# Redesigning a nanobody against a DinB-like protein

The target is a DinB-like domain-containing protein from Hymenobacter sp. DG25A: MSYFVSVFLKDKEYQKEYFKKVIEKRLAAYQLLETVVNELQYSTANSADKRLYHVVFHTKEQYDVFHSLLFNAVKSNLWLSHNASSQLSTLNQQIYNATLTSDFSVADERHQAAKANFEIITKMRDRLRHLIRHDMYHMHDVERFFKNGN

The starting nanobody, numbered sequentially like the target: QVQLQESGGGLVAAGGSLRLSCAASGNTLIIKGVGWYRQAPGKERELVASISRRGRINYADSVKGRFTISRDNAKNTVYLAMASLKPEDTAVYYCAAIINDPDDESDPDRVLLLMWGQGTQVTVSS

Every structure and outcome here comes from computational prediction, and none was measured.

Step 1. I99G removed a CDR3 side chain that packed against target Y42. The substitution was predicted to tighten the nanobody's grip and was carried forward. G99 made no steady contact, and the pose shifted by one residue along the target's strand: binder V111 and L113 took over the backbone pairing with A45 and S43, while binder L114 settled against Y42. Removing the isoleucine may have made room for this arrangement.

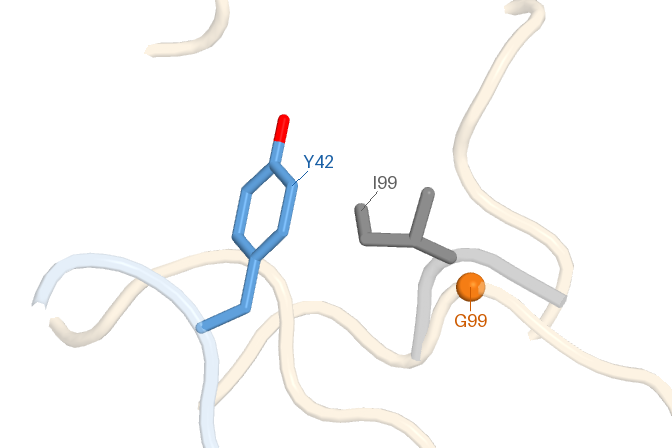
I99G near target Y42, with the old side chain gray, the new one orange and target residues blue. Dashes in these pictures mark polar contacts in a single prediction; the text follows the consensus of the predictions, so the two can differ.

Step 2. L114A shortened that CDR3 leucine, which also had a backbone hydrogen bond to target Q41. The predicted result was a large impairment. A114 paired with target S43 and packed on A45, suggesting that the loop slid out of register without leucine to anchor it at Y42.

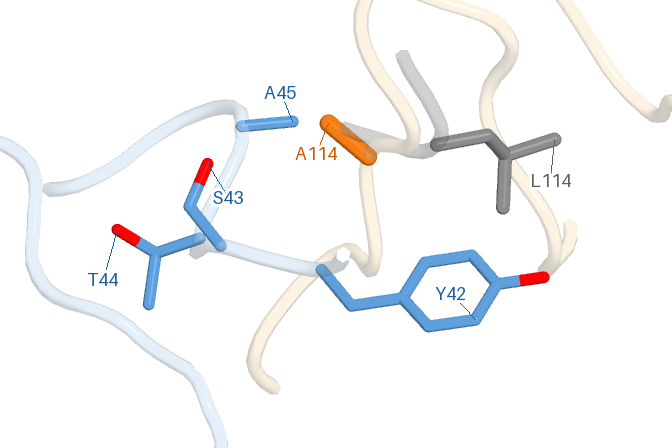
L114A with target Y42, S43, T44 and A45.

Step 3. L112I/L113W/L114V replaced three CDR3 leucines. L112 grazed the target, L113 paired with target S43 and packed on L52, and L114 rested on Y42. The change hurt predicted binding badly. W113 reached target V55, while I112 and V114 paired with A45 and S43. This return to the starting register may explain the loss, though no single substitution can be blamed.

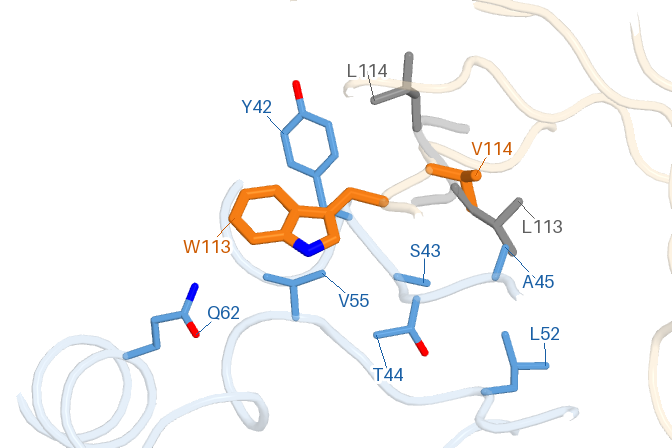
L113W and L114V near target Y42 through A45, L52 and V55.

Step 4. V111Y enlarged a CDR3 valine that packed on target A45 and made backbone hydrogen bonds to T44 and A45. Predicted affinity came out far behind the working design. No reliable pose emerged, so the cause is uncertain, but the ring may have been hard to accommodate in this loop.

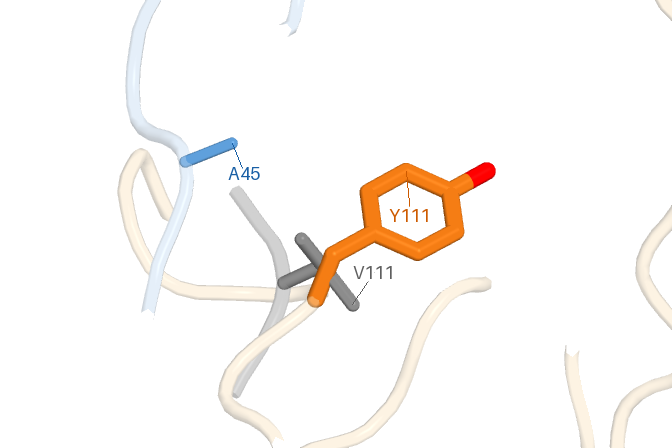
V111Y laid onto the earlier pose beside target A45.

Step 5. D107H/D109F/L112S altered three CDR3 residues. D109 packed on target S47, while D107 brushed N46 and L112 brushed Y42, S43 and V55. The variant was predicted to bind far less tightly than the working design. The complex could not be modelled with confidence, leaving each substitution's role unknown.

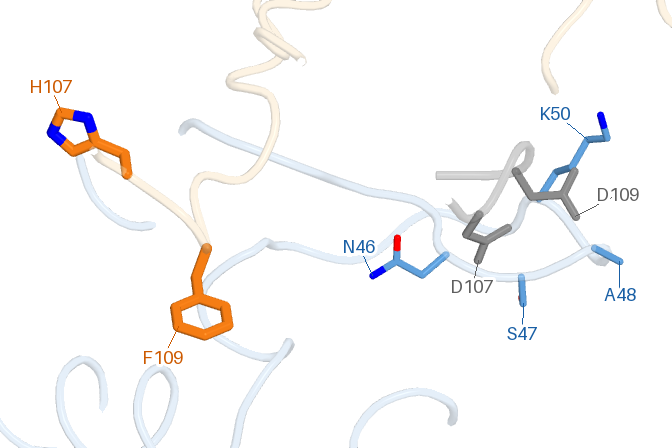
D107H and D109F laid onto the earlier pose near target N46, S47, A48 and K50.

Step 6. R110K exchanged one positive residue for another at a CDR3 position that only skimmed target A45. If tested, it would be expected to fall far behind the working design. It gave no dependable pose, and arginine's faint contact does not explain so large an effect.

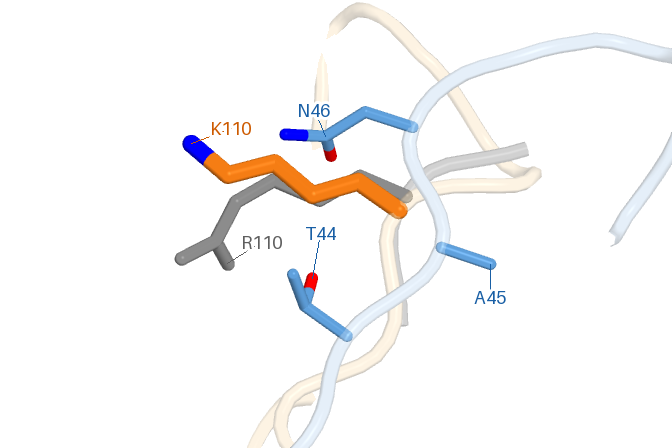
R110K laid onto the earlier pose near target T44, A45 and N46.

Step 7. D109Q/L112Y/M115S revisited the binder's aspartate on target S47 and its loosely engaged L112, and changed a methionine that grazed target Q41. Together they strengthened the predicted grip, and this became the working design. Q109 paired backbones with target S47, Y112 packed on T44 and V55, and S115 stayed peripheral. In the framework, Q39 and E44 regained bonds to target E119 and K115 that had been lost in step 1. Longer backbone pairing and fuller packing plausibly helped, but this step cannot divide the credit.

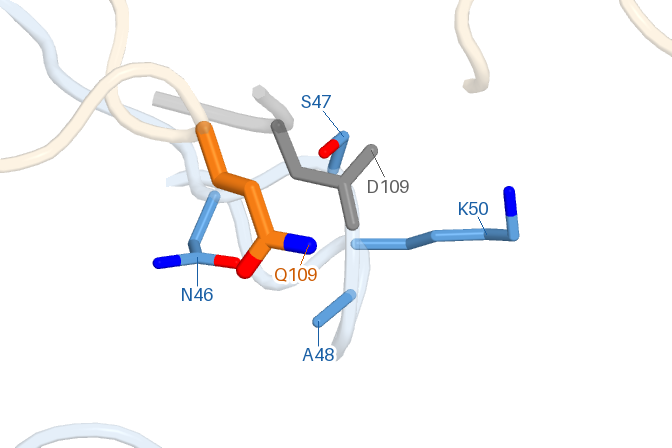
D109Q with target N46, S47, A48 and K50.

Step 8. Q109L/V111F/L114S changed the binder residues lying against target S47, A45 and Y42, respectively. The prediction was a severe setback. In a shifted pose, L109 packed on target H58, while F111 and S114 hardly reached the target. All three positions lost their backbone hydrogen bonds, which probably outweighed the new packing.

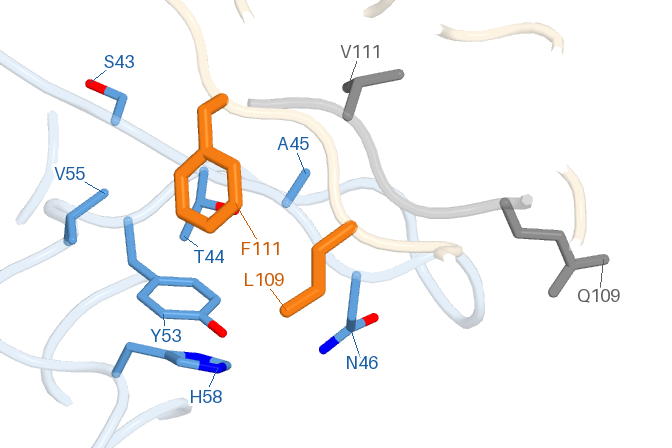
V111F and Q109L near target S43 through N46, V55 and H58, with the old binder laid onto the new pose.

Step 9. V111L added one carbon to the valine packed against target A45. The change was computed to hurt binding greatly. L111 kept both backbone hydrogen bonds but lost the packing, and framework W116 lost its contact with target F118. Valine's compact, beta-branched shape may suit this stretch of strand better.

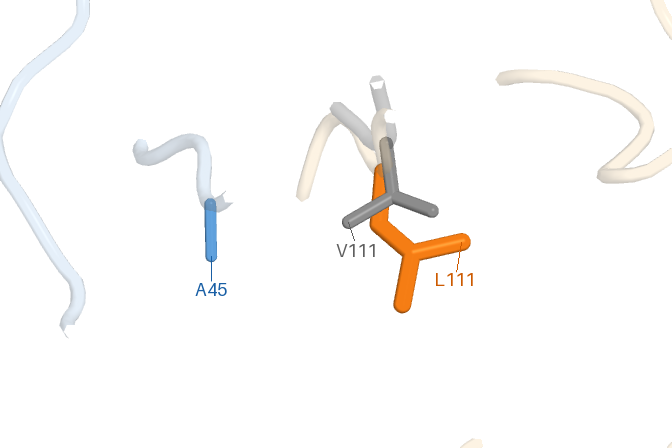
V111L beside target A45.

Step 10. Y112V removed the binder's ring from target T44 and V55. Modelled affinity came out behind the working design. V112 only brushed target S43 and T44, and was probably too short to span the gap between the strand and V55 on the nearby helix.

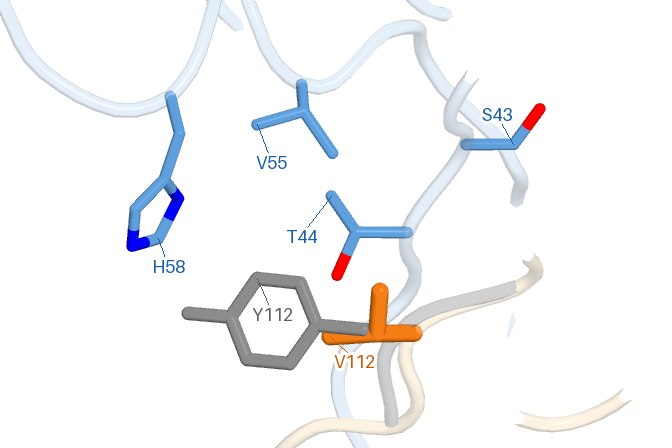
Y112V with target S43, T44, V55 and H58.

Step 11. L114K put a charge in place of the leucine on target Y42. This variant was predicted to bind much more weakly than the working design, and no trustworthy pose was found. As with alanine, losing leucine's broad nonpolar contact with the ring is a plausible cause.

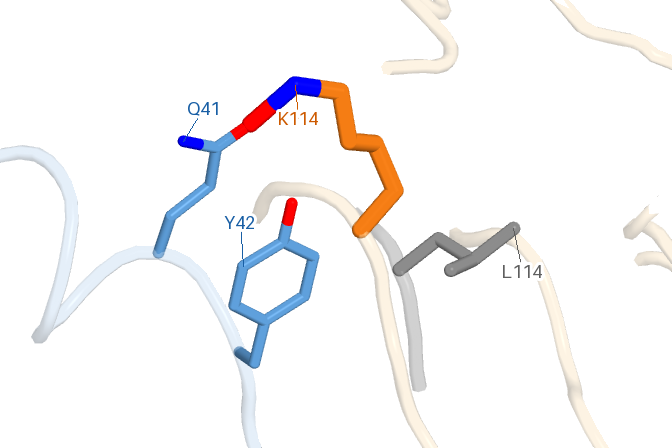
L114K with target Q41 and Y42.

Step 12. Q109S/R110I/L114H changed the binder residues at target S47 and Y42, along with R110, which by now hydrogen-bonded to target T44 and packed on N46 and H58. In a test, it would be expected to trail the working design by a wide margin. Its placement was uncertain, so the effects cannot be separated, though isoleucine lacks arginine's reach and polar tip.

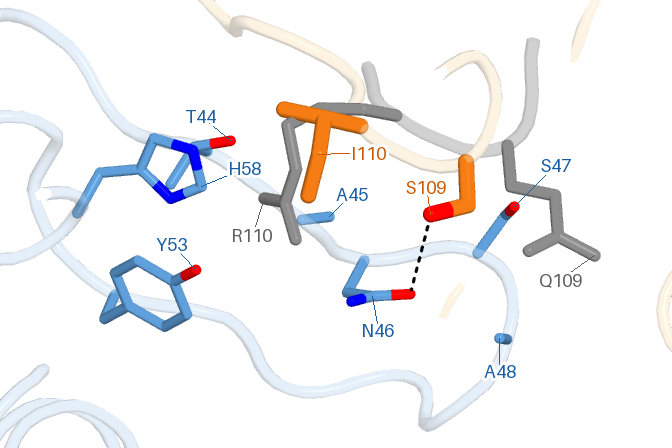
R110I and Q109S near target T44 through A48, Y53 and H58.

Step 13. V111Y again replaced the valine on target A45, this time in the design from step 7. It loosened the predicted grip, though less drastically than in step 4. Y111 kept the backbone bonds and packed on target S47 instead of A45. Because tyrosine cost less than the smaller leucine, a good fit against A45 seems to matter more than size alone.

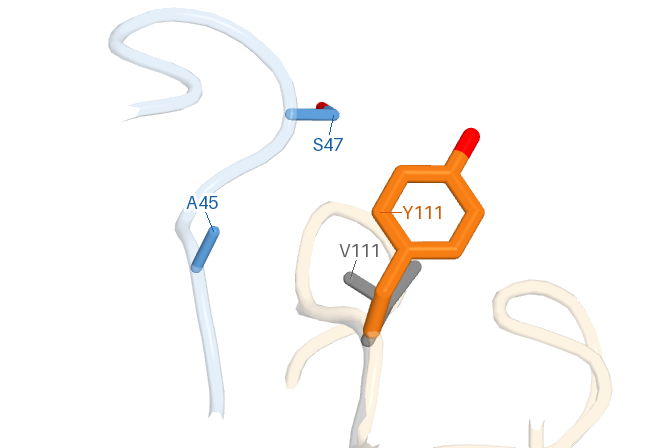
V111Y with target A45 and S47.

Step 14. Y112Q put a flexible amide in place of the ring on target T44 and V55. A large impairment was predicted. Q112 made only glancing contact with target S43 and T44, and framework R45 lost its packing on target F118 and E119. Polarity apparently could not stand in for the ring's surface.

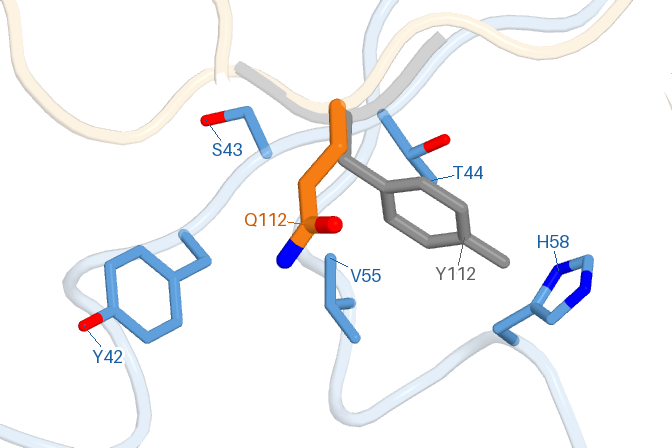
Y112Q with target Y42, S43, T44, V55 and H58.

Step 15. R110G/Y112R/L113E replaced the binder's arginine on target T44, N46 and H58, its tyrosine on T44 and V55, and its leucine paired with S43. The change sharply hurt predicted binding, and no convincing pose formed. Removing one side chain and putting charges at two packing positions could each have contributed.

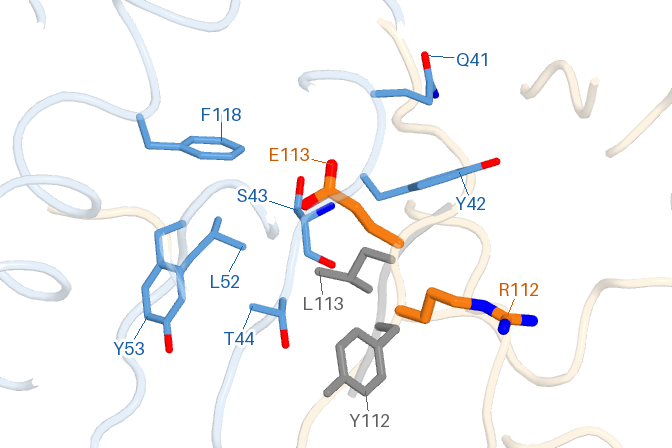
Y112R and L113E laid onto the earlier pose near target Q41 through T44, L52, Y53 and F118.

Step 16. Q109D/Y112L/L114F restored the binder's original residues facing target S47 and V55, and swapped the leucine on Y42 for a ring. Predicted affinity fell far short of the working design. D109 and F114 kept their predecessors' contacts, while L112 only grazed the target. Lost packing at 112 is the visible suspect, although the other substitutions may share the cost.

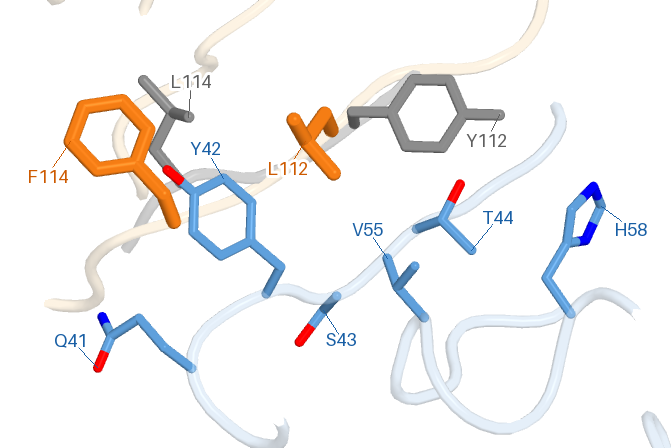
Y112L and L114F with target Q41 through T44, V55 and H58.

Step 17. Y112S put a small polar residue in place of the tyrosine on target T44 and V55. The variant was predicted to bind far less tightly than the working design and had no reliable pose. Like valine and glutamine, serine probably could not fill the space the ring had occupied.

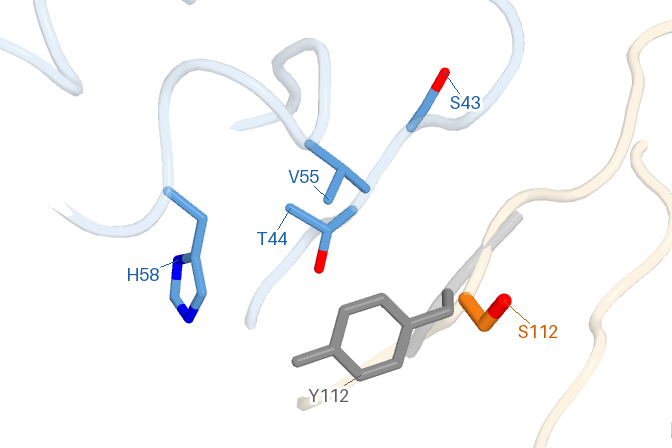
Y112S laid onto the earlier pose near target S43, T44, V55 and H58.

The best design overall came from step 7 and carried I99G/D109Q/L112Y/M115S. Its interface was modelled with confidence, and it was predicted to bind far better than the starting nanobody.

Its sequence: QVQLQESGGGLVAAGGSLRLSCAASGNTLIIKGVGWYRQAPGKERELVASISRRGRINYADSVKGRFTISRDNAKNTVYLAMASLKPEDTAVYYCAAIGNDPDDESDPQRVYLLSWGQGTQVTVSS

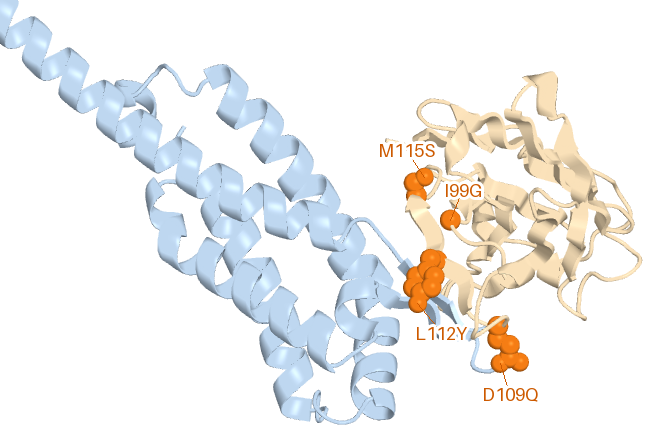
The final complex, with the target pale blue, the binder pale orange and side chains that differ from the start as orange spheres.

For this target, the predictions favor a CDR3 that runs along Q41 through S47, with backbone hydrogen bonds from binder positions 109, 111, 113 and 114. The side chains appear to hold that register: compact valine at 111 against target A45, tyrosine at 112 across T44 and V55, and leucine at 114 on Y42. Arginine was preferred to lysine at binder position 110, and glycine to isoleucine at 99. The binder's Q109, L113 and S115 were never tested alone, so their side-chain needs are less certain.

The framework supplied a second patch, which was never substituted. Binder Q39 and R45 bonded to target E119, binder E44 formed a salt bridge with target K115, and binder R45 and W116 packed on target L52 and F118.

The predictions argue against enlarging binder position 111, giving up the ring at 112, or shrinking or charging 114. Even conservative swaps such as R110K and V111L carried large predicted costs.